# Antibody mutations against a head-tail adaptor protein

Target, head-tail adaptor protein: MNPGKLDKRLTFQIKDDDARGPDGDPIEGYKDSFTVWGSFTFLKGRKYFEAAAANSEIQGETEIRYRADVNADMKIKYKNVIYDIISAVPTEKHTLSIMWKRGGMNG

Starting antibody Fv, numbered sequentially along each chain: VH: EVQLQQSGPELVKPGASVKISCKASGYTFTKGVMNWVKQSHGKSLEWIGDIDPELLLISYNQKFKARATLTVDKSSSTAYMELRSLTSEDSAVYYCVKELFDYDKDELFLVWGTGTTVTVSS VL: DIVMTQSPASLAVSLGQRATISCRASKSLTDYGLNNLHWYQQKPGQPPKLLIYLVSKLHSGVPVRFSGSGSGTDFTLNIHPVEEEDVATYYCQHMTSSTVTFGSGTKLEIK

All structures and outcomes here come from computed predictions, not from measurements of binding.

## Trial 1

Q: What happens with threonine in place of heavy-chain Asp50 and valine in place of light-chain Thr96?

A: The variant ranks far worse than the starting design, with no reliable pose. Asp50 forms salt bridges with target Arg9 and Lys79, which neutral threonine cannot replace. Thr96 bonds to Arg9 through its backbone. Lost charge is a plausible cause, but the mutations are not separated.

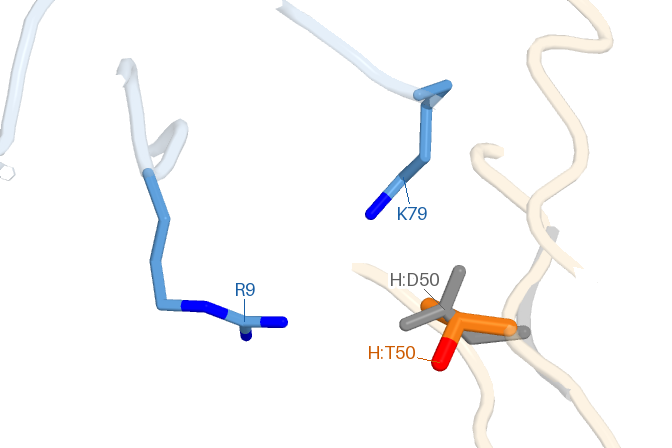
Threonine in place of heavy-chain Asp50, overlaid on the earlier pose, with the old side chain gray, the new one orange and target Arg9 and Lys79 blue. Each close-up shows one of several predicted models, with close polar atoms joined by dashes; the text counts only contacts that most of the models share.

## Trial 2

Q: How about aspartate in place of heavy-chain Leu100 and serine in place of light-chain Asn36?

A: The pair is predicted to be very damaging, leaving the pose uncertain. Leu100 rests against target Met1, a greasy partner ill suited to aspartate, while Asn36 only grazes target Arg9, Thr35 and Trp37. Either mutation could be responsible.

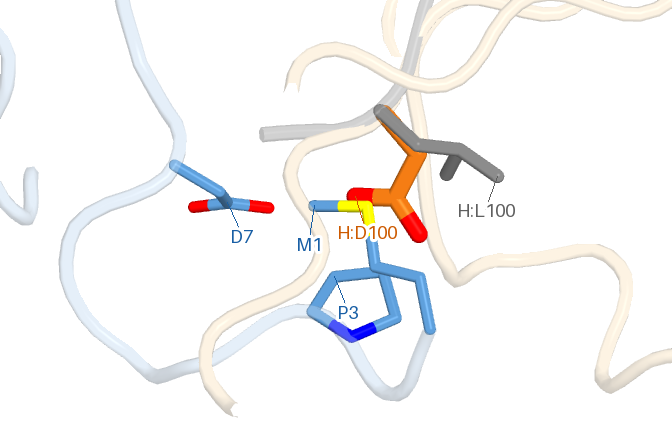
Aspartate in place of heavy-chain Leu100, overlaid on the earlier pose near target Met1, Pro3 and Asp7.

## Trial 3

Q: What does glutamine in place of heavy-chain Asp50 do alone?

A: It is far inferior by the score, and no dependable pose emerges. Glutamine can hydrogen-bond but is longer and uncharged, suggesting that target Arg9 and Lys79 need a compact acidic partner.

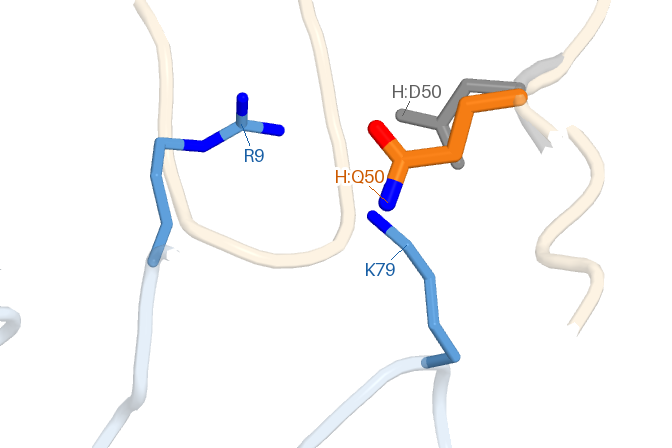
Glutamine in place of heavy-chain Asp50, overlaid on the earlier pose near target Arg9 and Lys79.

## Trial 4

Q: What follows from phenylalanine in place of both heavy-chain Asp52 and Glu99?

A: The design is much less likely to bind, by the model, which cannot place it reliably. Asp52 pairs with target Lys8 and hydrogen-bonds to Tyr78; Glu99 pairs with target Arg9 and lies against Trp37. Phenylalanine supplies neither charge nor hydrogen bonds, probably leaving those basic residues unsatisfied.

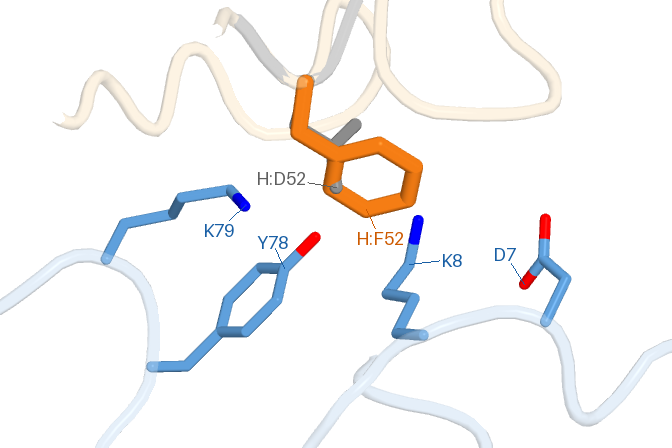
Phenylalanine in place of heavy-chain Asp52, overlaid on the earlier pose near target Asp7, Lys8, Tyr78 and Lys79.

## Trial 5

Q: How does threonine in place of light-chain Asn36 fare?

A: It ranks far worse, without a trustworthy pose. Asn36's faint contacts with target Arg9, Thr35 and Trp37 do not explain so large a drop. It may help shape its CDR-L1 loop.

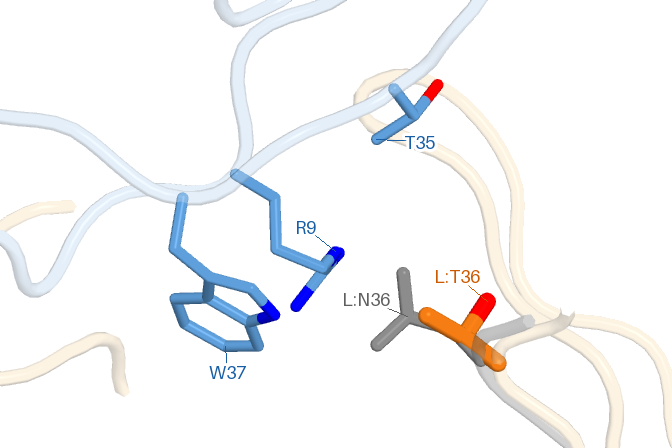
Threonine in place of light-chain Asn36, overlaid on the earlier pose near target Arg9, Thr35 and Trp37.

## Trial 6

Q: What about arginine in place of heavy-chain Ser59 and leucine in place of light-chain Tyr32?

A: Together they are far inferior by the score, and the pose is unresolved. Ser59 skims target Lys79 and Asn80, where arginine could meet charge repulsion. Leucine also removes the ring that Tyr32 lays against target Arg67. Either might matter.

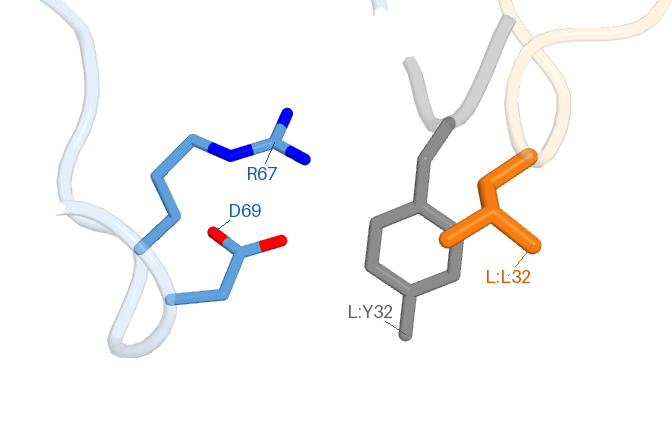
Leucine in place of light-chain Tyr32, overlaid on the earlier pose near target Arg67 and Asp69.

## Trial 7

Q: What comes of threonine in place of light-chain Asp31 and alanine in place of light-chain Ser97?

A: The model predicts severe damage and settles on no pose. Asp31 only brushes target Phe34, but Ser97 nestles against target Leu10 and Thr11, hydrogen-bonding to Thr11 and the Lys77 backbone. Losing its hydroxyl is the likelier cause, though this is not tested alone.

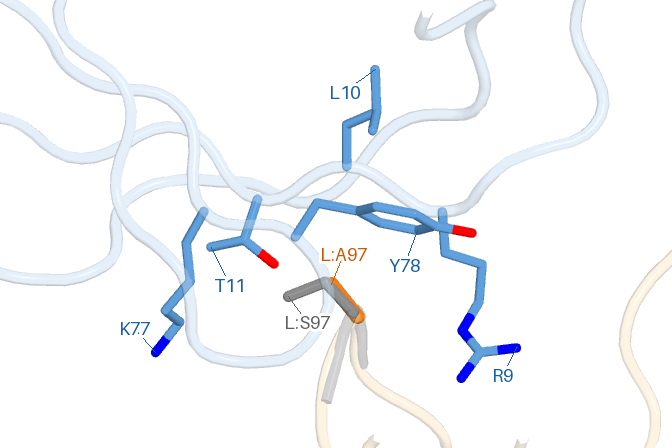
Alanine in place of light-chain Ser97, overlaid on the earlier pose near target Arg9, Leu10, Thr11, Lys77 and Tyr78.

## Trial 8

Q: What is the effect of glycine in place of heavy-chain Phe109?

A: It ranks better and becomes the best design so far. This CDR-H3 position gives up most of its contact with target Met1. Elsewhere, light-chain Asn36 gains a hydrogen bond to the target Thr35 backbone, while heavy-chain Tyr103 loses one to target Arg65. The benefit may come from small readjustments across the interface.

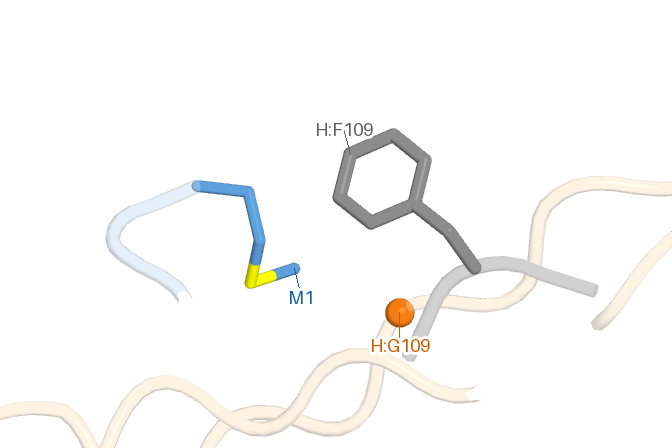
Glycine in place of heavy-chain Phe109, near target Met1.

## Trial 9

Q: What happens with asparagine in place of heavy-chain Val33 and serine in place of light-chain Thr30?

A: The pair is superior by the score and joins Gly109 in the best design so far. Where Val33 now only grazes the target, Asn33 hydrogen-bonds to target Lys79. Ser30 remains peripheral, near target Ser33 and Phe34, and light-chain Asn36 gains a bond to target Trp37. An amide plausibly suits lysine's charged tip, but neither mutation can be credited alone.

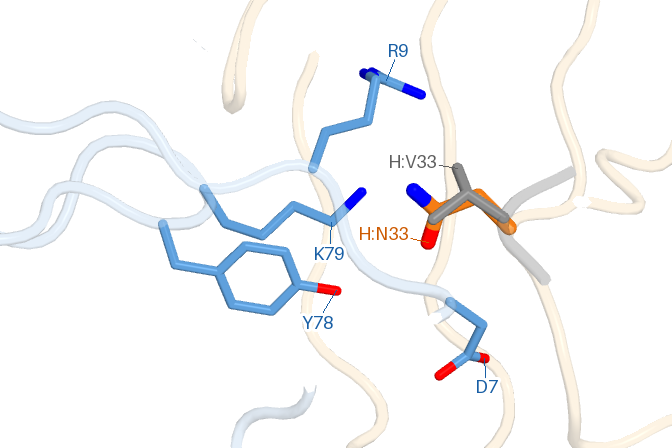
Asparagine in place of heavy-chain Val33, near target Asp7, Arg9, Tyr78 and Lys79.

## Trial 10

Q: How about tryptophan in place of heavy-chain Phe101 and glycine in place of light-chain Ser97?

A: This ranks worse than the best design so far. Trp101 keeps contact with target Trp37 and reaches Leu6, but loses a backbone bond to target Gly4. Of Ser97's network along target Leu10, Thr11 and Lys77 to Lys79, glycine retains only a backbone bond to Thr11. As in trial 7, the serine seems valuable, though again it is not changed alone.

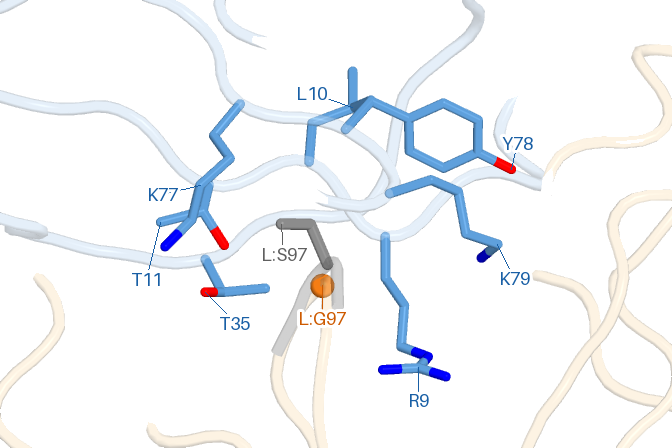
Glycine in place of light-chain Ser97, near target Arg9, Thr11, Lys77 and their neighbors.

## Trial 11

Q: What does serine in place of heavy-chain Gly109 do?

A: It is predicted to be tolerated, ranking about the same, so glycine stays. The slight touch on target Met1 disappears, as does packing on Met1 by heavy-chain Leu100 and Glu107. These contacts apparently contribute little.

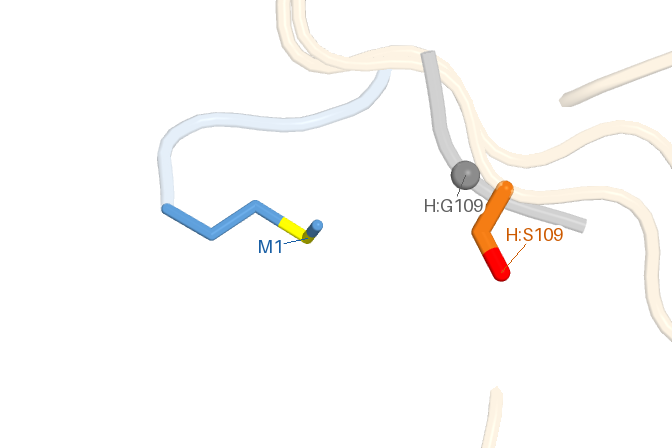
Serine in place of heavy-chain Gly109, near target Met1.

## Trial 12

Q: How does lysine in place of light-chain Ser98 fare?

A: It is less likely to bind, by the model. Like serine, it lies against target Lys79 and Asn80 and hydrogen-bonds to Asn80, so its own contacts do not explain the decline. Positive charge beside Lys79 may contribute, as may the lost bond between light-chain Asn36 and target Trp37.

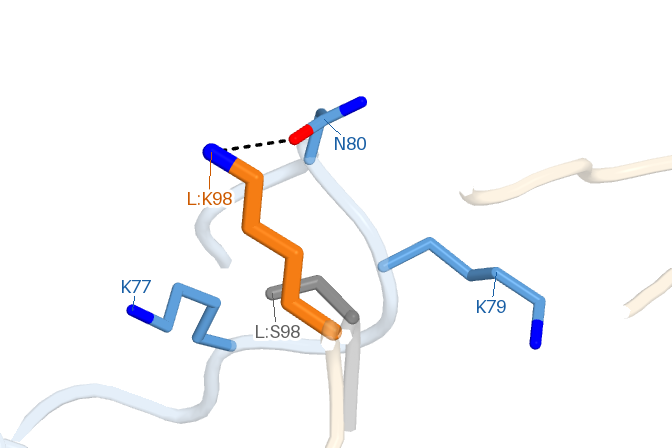
Lysine in place of light-chain Ser98, near target Lys77, Lys79 and Asn80.

## Trial 13

Q: What follows from tyrosine in place of heavy-chain Glu54?

A: The result is far inferior by the score. Glu54 forms a salt bridge with target Lys8, whereas tyrosine merely brushes target Lys44. Heavy-chain Leu55 also loses its contact with Lys8. The salt bridge seems to outweigh any repulsion between Glu54 and nearby target Asp7.

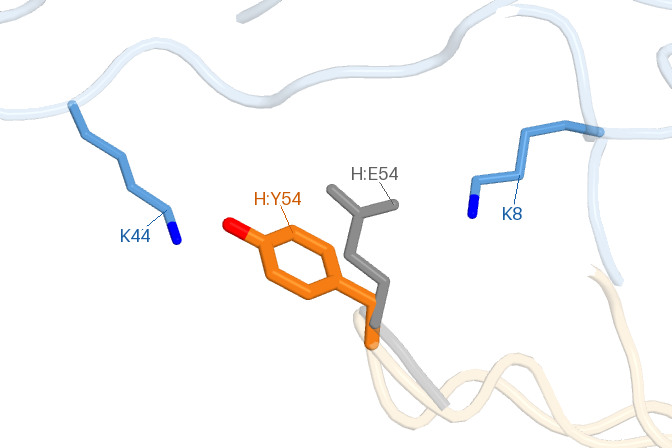
Tyrosine in place of heavy-chain Glu54, near target Lys8 and Lys44.

## Trial 14

Q: What about threonine in place of heavy-chain Leu55 and valine in place of heavy-chain Leu100?

A: The variant ranks far worse, and its placement is uncertain. Leu55 leans on target Lys8 and Leu100 on target Met1. Shorter, beta-branched side chains may fall short of these partners or distort the loops; their separate effects are unknown.

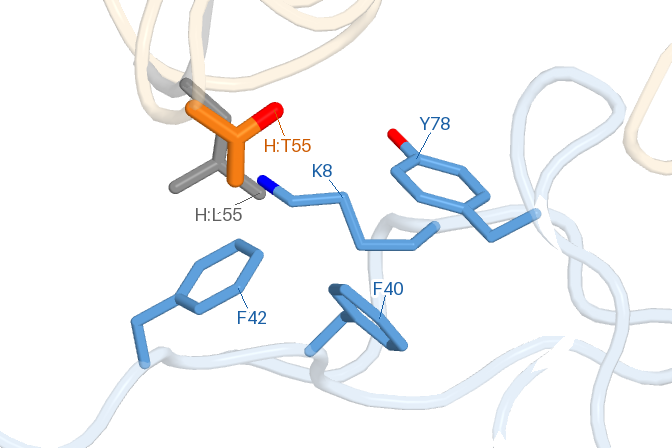
Threonine in place of heavy-chain Leu55, overlaid on the earlier pose near target Lys8, Phe40, Phe42 and Tyr78.

## Trial 15

Q: What comes of serine in place of heavy-chain Asp106 and leucine in place of heavy-chain Glu107?

A: The pair is predicted to be very damaging. Ser106 has no lasting target contact, forfeiting the salt bridge to target Arg65. Leu107 meets target Trp37, whereas Glu107 lies against Met1, and the binder shifts position. The new hydrophobic contact apparently cannot compensate for the lost acids.

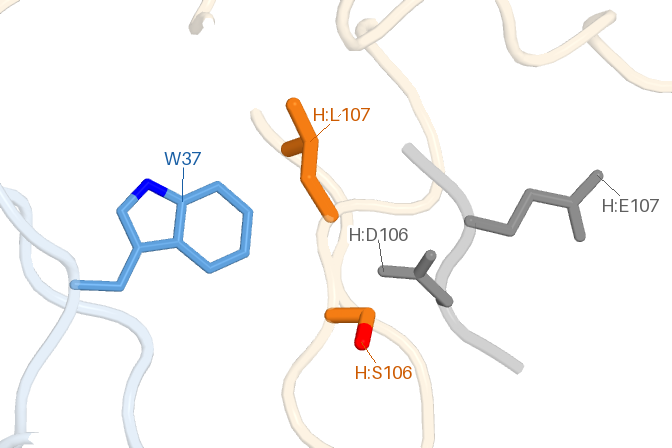
Leucine in place of heavy-chain Glu107 and serine in place of Asp106, with the old binder overlaid on the new pose near target Trp37.

## Trial 16

Q: What happens with glutamine in place of heavy-chain Asn35 and tyrosine in place of heavy-chain Asp52?

A: Binding is much less likely, by the model, and no convincing pose appears. Asn35 only skims target Arg9, while Asp52 engages target Lys8 and Tyr78. As in trial 4, an aromatic ring probably substitutes poorly for this small acid, although both trials include another mutation.

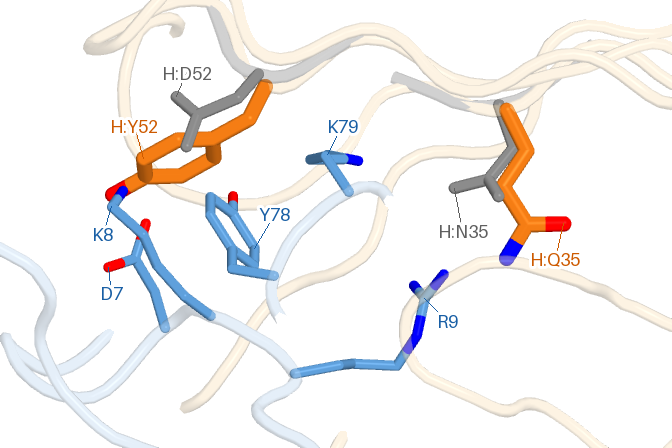
Tyrosine in place of heavy-chain Asp52 and glutamine in place of Asn35, overlaid on the earlier pose near target Lys8, Arg9 and Tyr78.

## Trial 17

Q: What is the effect of phenylalanine in place of heavy-chain Gly109 and aspartate in place of light-chain Thr96?

A: The combination is predicted to be advantageous and is carried forward. The restored Phe109 makes no stable target contact. Asp96 keeps the backbone bond to target Arg9 and adds packing on Thr35, despite lying near the like-charged target Asp32. Light-chain Ser98 gains bonds to the target backbone at Lys79 and Asn80. A better-seated CDR-L3 may explain the gain, but neither mutation is isolated.

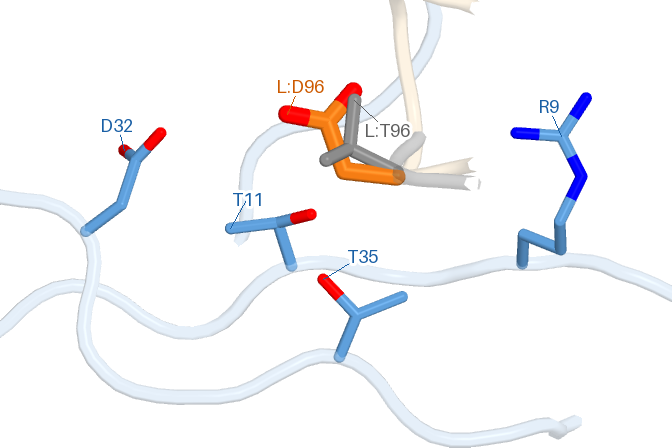
Aspartate in place of light-chain Thr96, near target Arg9, Thr11, Asp32 and Thr35.

## What the predictions favor

The trial 17 design is the overall best, ranking far better than the start with a confidently predicted interface. It differs from the start by heavy-chain Asn33 and light-chain Ser30 and Asp96.

Final design: VH: EVQLQQSGPELVKPGASVKISCKASGYTFTKGNMNWVKQSHGKSLEWIGDIDPELLLISYNQKFKARATLTVDKSSSTAYMELRSLTSEDSAVYYCVKELFDYDKDELFLVWGTGTTVTVSS VL: DIVMTQSPASLAVSLGQRATISCRASKSLSDYGLNNLHWYQQKPGQPPKLLIYLVSKLHSGVPVRFSGSGSGTDFTLNIHPVEEEDVATYYCQHMDSSTVTFGSGTKLEIK

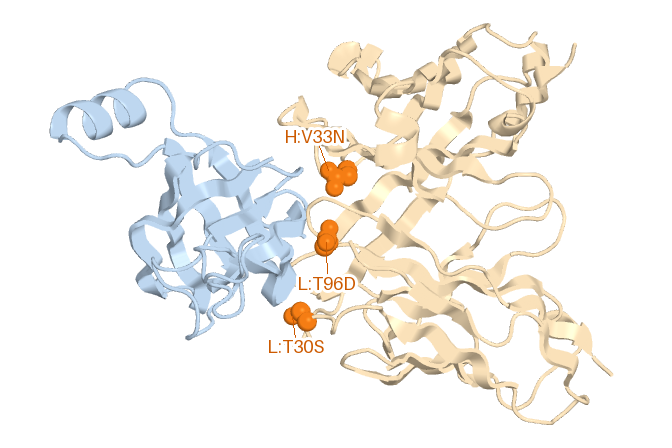
The final complex, with the target pale blue, the binder pale orange and side chains that differ from the start as orange spheres.

The predictions favor acids facing the target's basic residues: heavy-chain Asp50 for Arg9 and Lys79, Asp52 and Glu54 for Lys8, Glu99 for Arg9, and Asp106 for Arg65. The evidence is clearest for Asp50 and Glu54, each tested alone.

Small polar side chains appear to suit the rest of the core. Heavy-chain Asn33 bonds to target Lys79, light-chain Asn36 to target Trp37, and light-chain Ser97 and Ser98 to target Thr11 and the backbone around Lys79. Hydrophobic and aromatic residues complete the fit, with heavy-chain Phe101 and Leu108 on target Trp37, heavy-chain Leu55 on target Lys8, and light-chain Tyr32 on target Arg67. Heavy-chain position 109 is comparatively permissive.

The predictions argue against neutralizing those acids or trading them for rings, adding positive charge beside target Lys79, removing the hydroxyl of light-chain Ser97, or assuming that a lightly contacting residue such as light-chain Asn36 is free to change.